Biochemist: The target is a bacterial restriction system protein with an Mrr-like N-terminal domain.

Target sequence: MTIPDYQTLMLPVLAIAAEGETRVPLVADKIANMVGLTEEEREQMLPSGKQRLLHNRIHWAKFYMTKAGLIKSPKRGLFIATDAGRTLLAKQPTSIDVELLKSYPTFVEFYGAASSGALSIETP

Starting nanobody, numbered sequentially along the chain: QLQLVESGGGLVQAGGSMRLSCAASGSINRLGDGWHRQAPGKQRELVAAIIVDRINYDDSVKGRFTISRDNTKNTVYLQMNSLKVEDTAVYYCARPVLTKKSQRYWGQGTQVTVSS

Computed backbone of the complex, before any changes:
Amino acid sequence: MTIPDYQTLMLPVLAIAAEGETRVPLVADKIANMVGLTEEEREQMLPSGKQRLLHNRIHWAKFYMTKAGLIKSPKRGLFIATDAGRTLLAKQPTSIDVELLKSYPTFVEFYGAASSGALSIETP
Amino acid sequence: QLQLVESGGGLVQAGGSMRLSCAASGSINRLGDGWHRQAPGKQRELVAAIIVDRINYDDSVKGRFTISRDNTKNTVYLQMNSLKVEDTAVYYCARPVLTKKSQRYWGQGTQVTVSS
Repeated sequence: MTIPDYQTLMLPVLAIAAEGETRVPLVADKIANMVGLTEEEREQMLPSGKQRLLHNRIHWAKFYMTKAGLIKSPKRGLFIATDAGRTLLAKQPTSIDVELLKSYPTFVEFYGAASSGALSIETP
Repeated sequence: QLQLVESGGGLVQAGGSMRLSCAASGSINRLGDGWHRQAPGKQRELVAAIIVDRINYDDSVKGRFTISRDNTKNTVYLQMNSLKVEDTAVYYCARPVLTKKSQRYWGQGTQVTVSS
């Protein structure tokens, strides 16, 4: 098994956050179980050695969905699905990706600033 | 592997009521249960979905159908009241596959026939 990319992770991350407040490490454990990742895959690191690949990709999924207003962070290290995030899930989407996020005005504003070079953003 | 089994369908007169059940076995995501239906010659359409505390209904069934879930039994229900002939369809329960894009788990379906 390979670790899913950050867009593939958007749906499960949002679904877990819809159950209540959560943290990236807890989400990572749940997703690793859903996918059936081995211990080696769970511990795979970014080239920098500073962060696990799965955790990094979950952070990017969470970050993009936060910009779309689907997730909010009540306290540092915690996040939860917003009303908009739960409304999206109730439509039974089979995936969430950047094209879907472009239907949210706050994401378009963020994404336009990133495209214009006002922000320097690298994605995994 | 998740399996979904529908039950409760059958023949009912217009104006009548019917309750469908969908039992899930295997690993459970309790967030994304939905009922879809497919009438003859038409595409399958979402009828109702329930996610934690959020419910979504198709406009054609609002006020007549009620979706609910019993988390202890891993079962989702569709209560259908004031049934119309146009509600005739095969009804399927479904869930998105959270870790694989564009995939759903589907039940085998249960026929609902509304006679005038």

Structural biologist: All structures and outcomes here are computed predictions, with no binding measurements behind them.

Biochemist: Binder Lys100 only grazes target Thr94. How is predicted binding affected by K100R?

Structural biologist: Negatively, and by a lot. The design has no reliable placement on the target, which that faint contact doesn't explain. The starting nanobody remains the parent.

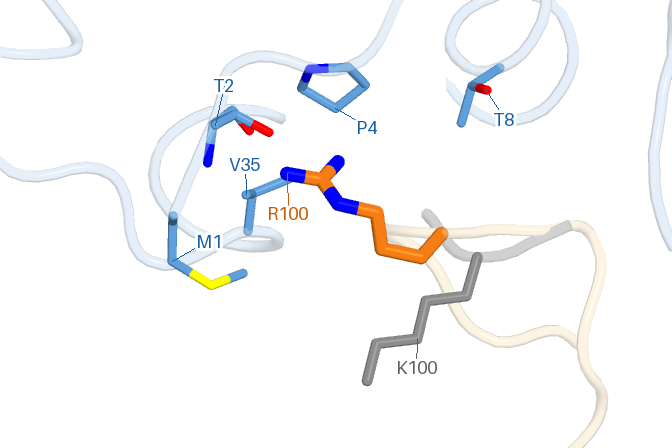
K100R on the parent's pose, with the old side chain gray, the new one orange, and target Met1, Thr2, Pro4, Thr8 and Val35 blue. Throughout, dashed lines are the polar contacts of just the one model drawn; the text follows the consensus of the predictions, so the two can differ.

Biochemist: Now combine R54F, K100R and S102I. Binder Arg54 forms a salt bridge with target Asp83 and touches Ala90, but lies near the like-charged Arg86. Binder Ser102 hydrogen-bonds backbone to backbone with target Thr94. Is weaker binding predicted?

Structural biologist: No, better binding is predicted, and this becomes the parent. The pose shifts, putting Phe54 against target Arg86, Thr87 and Ala90, and Ile102 against Leu11 and Pro12. Arg100 reaches target Met1, Val35, the Thr2 backbone and, through a salt bridge, Glu41. Less repulsion and more nonpolar contact may help, though no substitution can be credited alone.

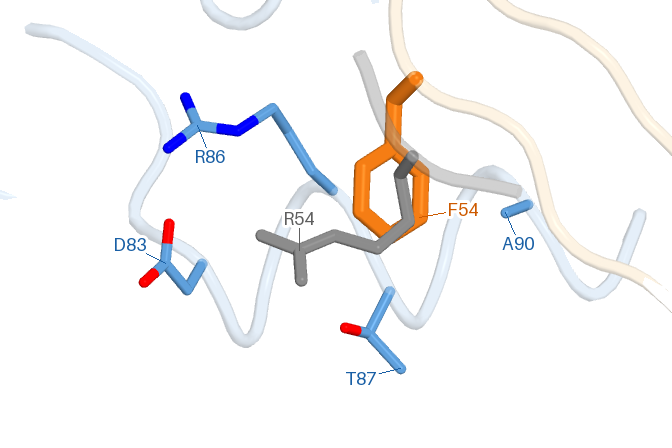
R54F beside target Asp83, Arg86, Thr87 and Ala90.

Biochemist: Binder Arg30 pairs with target Glu19 and lies against Met34 and the target's Lys30. Your verdict on R30K: tighter, looser or the same?

Structural biologist: Tighter, by prediction, so it is carried forward. The new lysine merely brushes Met34, but the pose shifts and binder Val52 settles on target Ala15 and Ile16. That packing, with less crowding of positive charges, may outweigh the lost salt bridge.

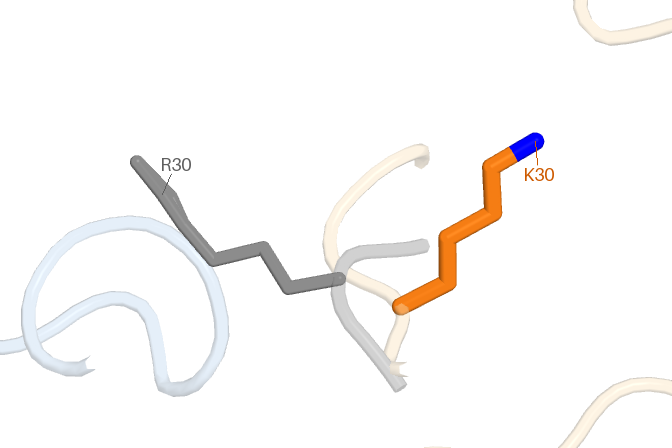
R30K with the old binder laid onto the new pose, and no target residue near enough to draw.

Biochemist: Binder Val52 sits on target Ala15, Ile16 and Met34. If we introduce V52F, should we expect improvement?

Structural biologist: No, expect a decline. The ring lies on target Ala18 and Glu19 instead, and in the shifted pose binder Phe54 loses target Leu89. Phenylalanine is probably too large for valine's niche.

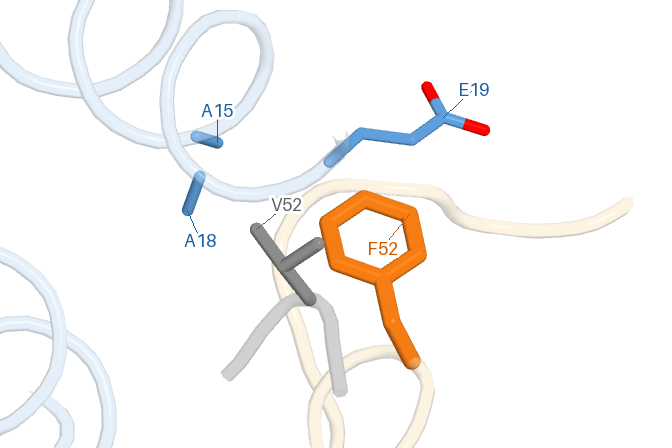
V52F near target Ala15, Ala18 and Glu19, with the old binder laid onto the new pose.

Biochemist: Binder Asp53 touches target Glu19, Asn56 hydrogen-bonds to the target's Ala90 backbone, and Leu98 covers target Pro4, Pro12 and Val35. If we make D53Y, N56W and L98Y, do we lose affinity?

Structural biologist: Yes, predicted affinity falls sharply, and no dependable pose emerges. Three bulky aromatics may overcrowd the interface, but their effects can't be separated.

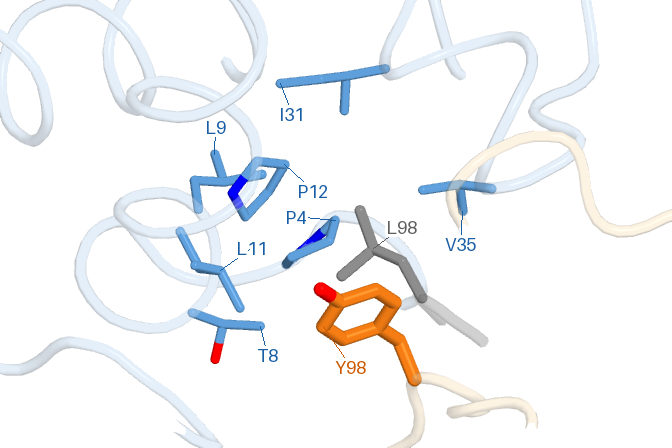
L98Y on the parent's pose, among target Pro4, Leu11, Pro12, Ile31 and Val35.

Biochemist: Binder Phe54 now rests on target Ala18 and Leu89, Ile102 on target Thr8 and Leu11, and Arg104 on target Thr94. Does binding survive F54R, I102E and R104I intact?

Structural biologist: No, it is predicted to weaken greatly, with no trustworthy placement. Putting charges on two largely nonpolar patches is a plausible cause, although R104I could contribute.

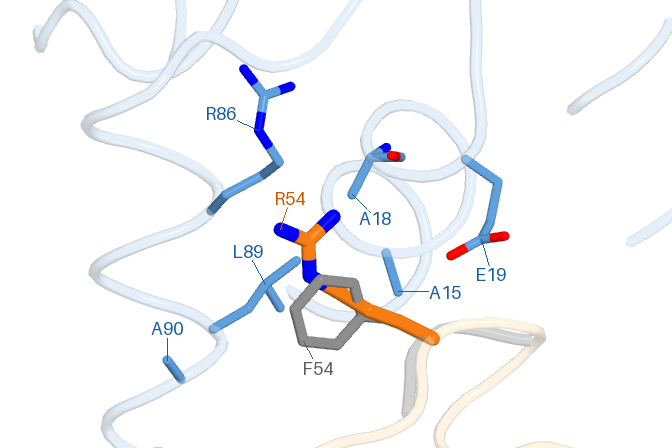
F54R on the parent's pose, near target Ala18, Glu19, Arg86 and Leu89.

Biochemist: Binder Lys30 hardly reaches target Met34. How is binding affected by K30F?

Structural biologist: Very negatively, in the prediction. The ring finds no stable partner, and binder Arg100 loses target Thr2. Those small changes don't account for so large a drop.

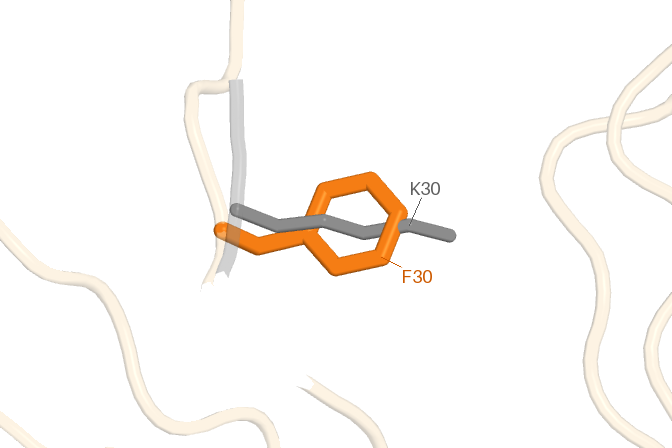
K30F, with no target residue near enough to draw.

Biochemist: Binder Leu31 shares target Pro12 with binder Leu98, while Ile102 covers target Thr8 and Leu11. Is a design with L31M, L98I and I102Q predicted to bind less well than the parent?

Structural biologist: Yes, much weaker binding is predicted, in a different pose. Met31 touches target Pro12 and Met34, Ile98 moves to target Ala15, Ile16 and Glu19, and Gln102 has no lasting contact. Changing shape and polarity together probably disrupts this hydrophobic cluster.

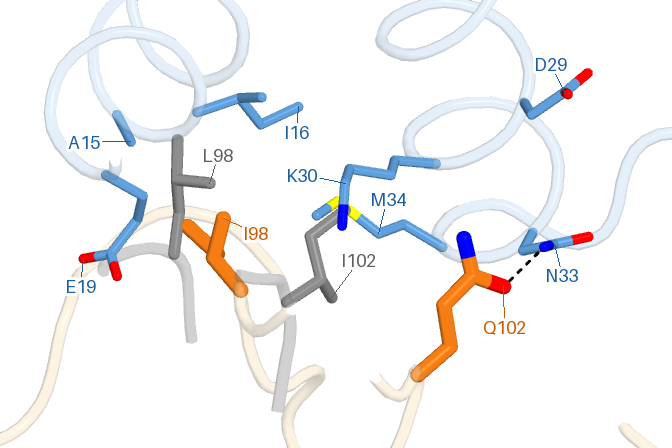
L98I and I102Q, with the old binder laid onto the new pose and target Ala15, Ile16, Glu19 and Met34 among those drawn.

Biochemist: Back to binder Lys30, at the fringe of target Met34. Is K30V tighter, looser or the same?

Structural biologist: Far looser, as modelled. Valine does pack against Met34, but the pose shifts and binder Val52 loses target Ala15, Ile16 and Met34. Since phenylalanine also fares badly, this position may prefer a flexible, charged side chain.

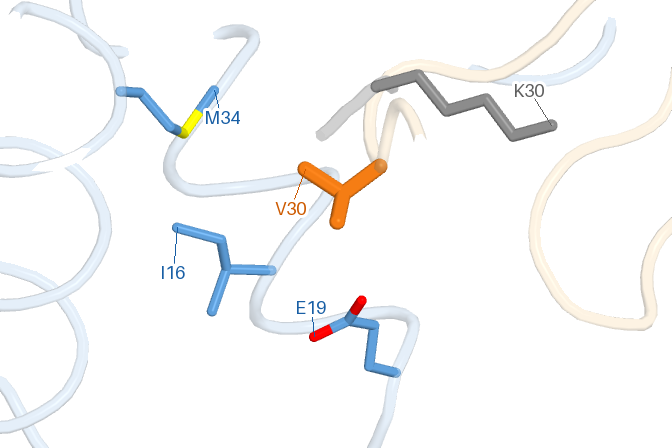
K30V near target Ile16, Glu19 and Met34, with the old binder laid onto the new pose.

Biochemist: Binder Arg100 leans on target Thr2. If we introduce R100K, should the binder improve?

Structural biologist: No, expect no meaningful change. Lysine skims the target's N-terminal stretch, including Met1, Thr2 and Asp5. Arginine seems dispensable in this setting, though the parent keeps it.

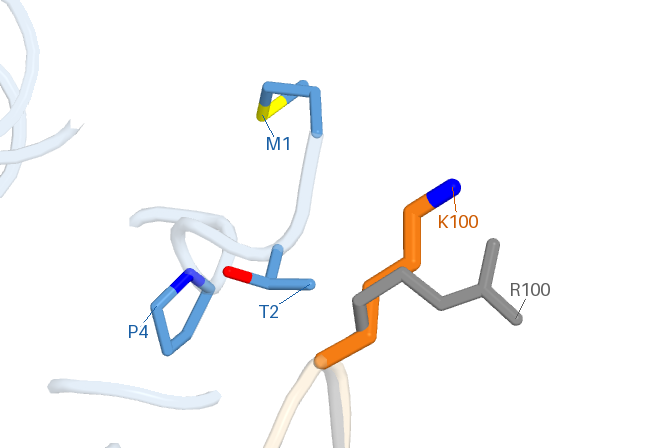
R100K beside target Met1, Thr2 and Pro4.

Biochemist: Binder Arg104 lies against target Thr94. If we make R104H, do we lose affinity?

Structural biologist: Yes, computed affinity falls. Histidine keeps that contact and adds a hydrogen bond to the Thr94 backbone, but the pose shifts and binder Val52 again leaves its patch. The local gain probably doesn't repay that loss.

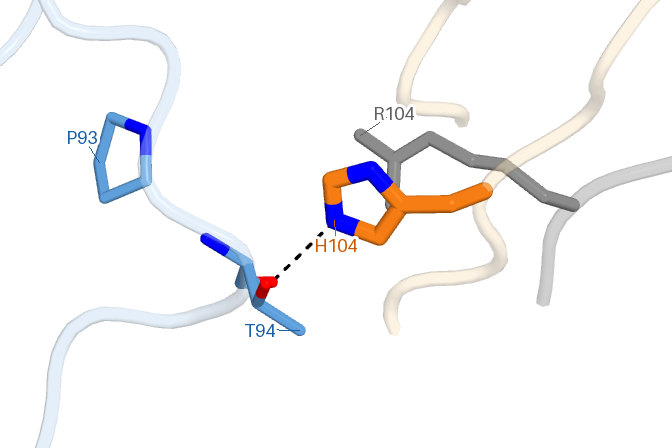
R104H beside target Pro93 and Thr94.

Biochemist: Binder Leu98 nestles among target Pro4, Pro12 and Val35. Does binding survive L98F intact?

Structural biologist: No, it weakens in the prediction. The ring keeps those partners and adds target Met34, yet binder Val52 loses target Ala15, Ile16 and Met34. The extra bulk may lever the binder out of position.

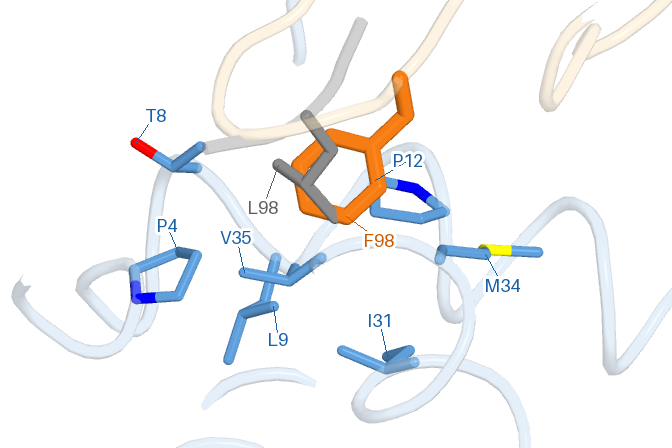
L98F among target Pro4, Pro12, Ile31, Met34 and Val35.

Biochemist: Binder Pro96 makes no consistent contact with the target. How is binding affected by P96L?

Structural biologist: Positively, by prediction, and this becomes the parent. Leucine only grazes target Leu11, but binder Leu31 now packs there and Phe54 gains target Arg86, while Arg104 eases off target Thr94. Replacing a rigid proline may let CDR3 and its neighbours settle better.

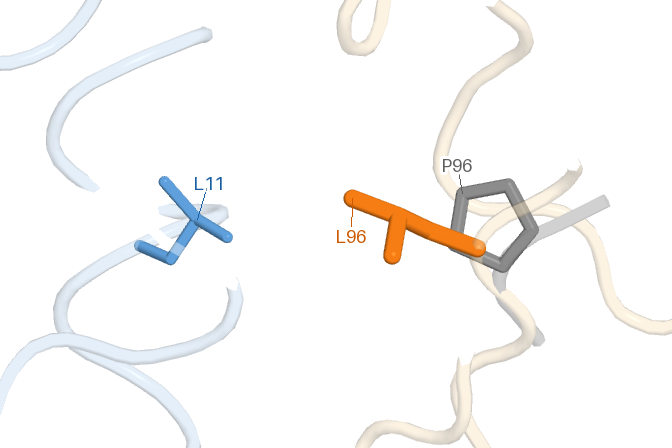
P96L beside target Leu11.

Biochemist: Binder Lys101 forms a salt bridge with target Asp5. Is weaker binding predicted for K101Q?

Structural biologist: No, comparable binding is expected. Glutamine gives up the bridge and just brushes target Thr8. Perhaps competition from water leaves that ion pair worth little. Lys101 stays.

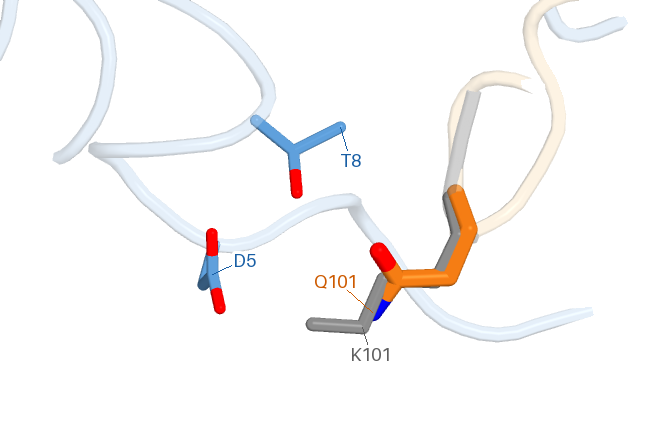
K101Q beside target Asp5 and Thr8.

Biochemist: Binder Ile51 touches target Ala15 and Gln92, Thr99 touches target Met1, and Arg100 target Thr2. Your verdict on I51S, T99E and R100Q together?

Structural biologist: About the same predicted binding, so the parent stands. Ser51 meets target Leu89 and hydrogen-bonds to Gln92, Glu99 skims target Pro4, and Gln100 hydrogen-bonds to Thr2. The backbones of binder Asp33 and Ile50 also bond to Gln92, so polar gains may offset lost packing.

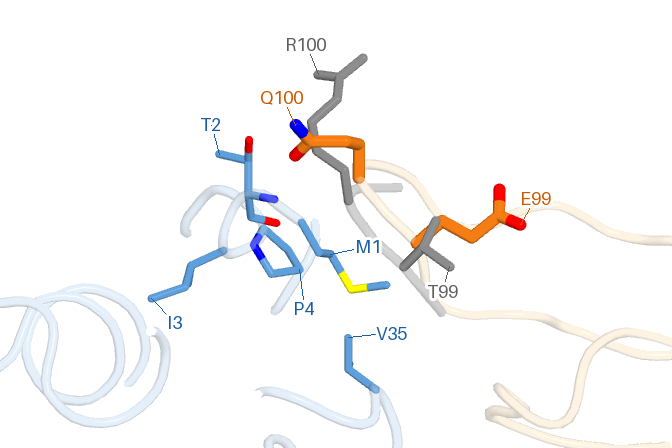
R100Q and T99E near target Met1, Thr2, Ile3, Pro4 and Val35.

Biochemist: Binder Asn56 rests on target Ala90 and hydrogen-bonds to its backbone. Should we expect improvement from N56V?

Structural biologist: No, expect no real change. Valine keeps the packing without the hydrogen bond, suggesting that the bond adds little. The parent retains asparagine.

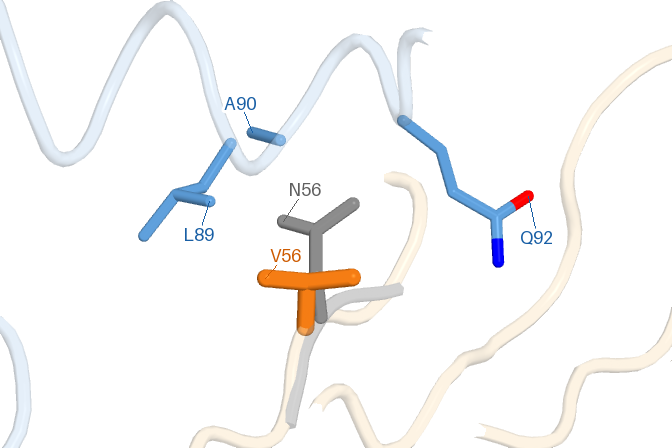
N56V beside target Leu89, Ala90 and Gln92.

Biochemist: Binder Leu31 covers target Leu11 and Pro12, Asn56 holds target Ala90, and Arg104 lightly touches target Gln92 through Thr94. If we make L31F, N56L and R104H, do we lose affinity?

Structural biologist: Yes, predicted affinity falls. Phe31 moves to target Ala15, Ala18 and Glu19, Leu56 meets target Thr87, and His104 hydrogen-bonds to target Gln92 and the Pro93 backbone. Binder Val52 loses Ala15 and binder Phe54 loses its backbone bond to Glu19, which may outweigh the gains.

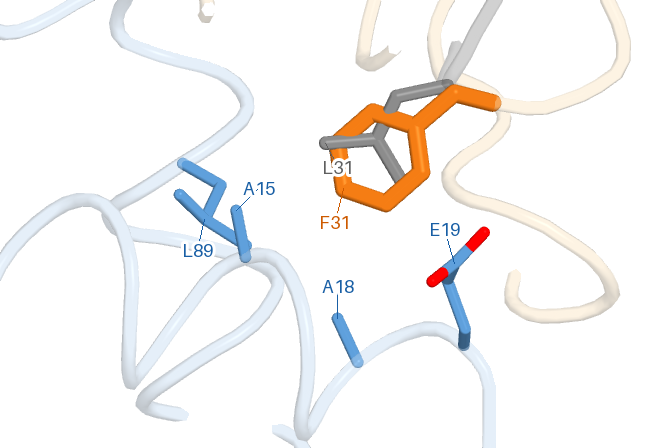
L31F near target Ala15, Ala18, Glu19 and Leu89, with the old binder laid onto the new pose.

Biochemist: With binder Leu31 on target Leu11 and Pro12, does binding survive L31F alone?

Structural biologist: Yes, it is predicted to stay intact, with the ring on the same partners. The preceding decline therefore probably comes from the other substitutions or the combination. The parent is unchanged.

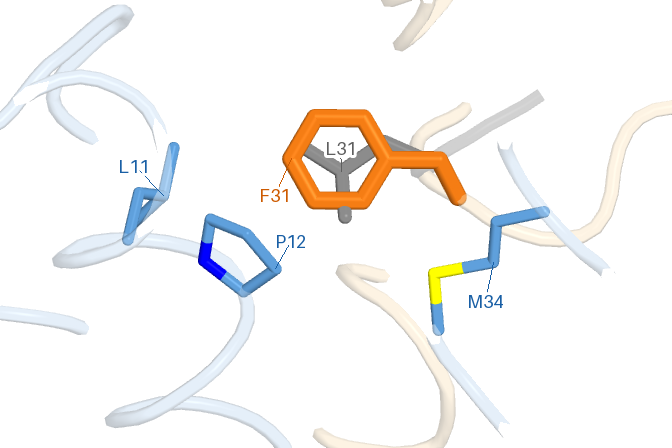
L31F beside target Leu11, Pro12 and Met34.

Biochemist: Which design comes out best overall?

Structural biologist: The one carrying R30K, R54F, P96L, K100R and S102I. It has a confidently modelled interface and is predicted to bind far better than the start.

Its sequence: QLQLVESGGGLVQAGGSMRLSCAASGSINKLGDGWHRQAPGKQRELVAAIIVDFINYDDSVKGRFTISRDNTKNTVYLQMNSLKVEDTAVYYCARLVLTRKIQRYWGQGTQVTVSS

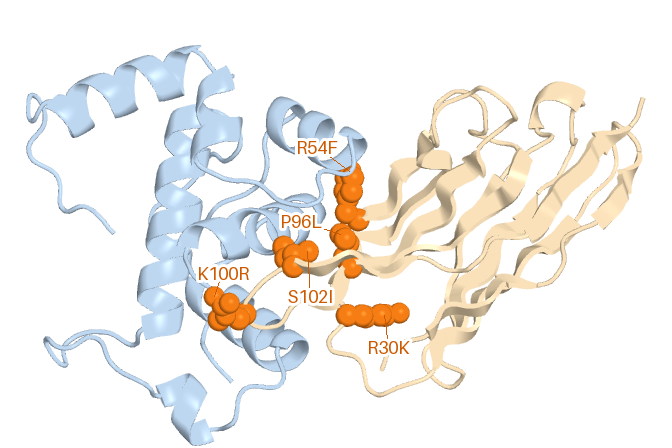
The final complex, with the target pale blue, the binder pale orange, and side chains that differ from the start as orange spheres.

Biochemist: So what does this target want from a binder?

Structural biologist: The predictions favor well-fitted hydrophobic side chains against its helices. Binder Val52 sits on target Ala15, Ile16 and Met34, and several poorer designs lose those contacts. Binder Leu98 covers target Pro12, Met34 and Val35. Both positions do better with these aliphatic residues than with phenylalanine, whereas position 31, on target Leu11 and Pro12, accepts leucine or phenylalanine. Binder Phe54, on target Ala18, Arg86 and Leu89, and binder Ile102, on target Thr8 and Leu11, also look favorable, though that evidence comes from combined substitutions.

Around this core, the predictions favor lysine at binder position 30, leucine over proline at 96, and arginine over histidine at 104, despite little direct contact. Binder positions 56, 100 and 101 tolerate the replacements tried singly in this pose. The predictions argue against hydrophobic residues at 30, extra bulk at 52 or 98, probably charges at 54 and 102, and gaining a peripheral contact at the price of pulling Val52 off its patch.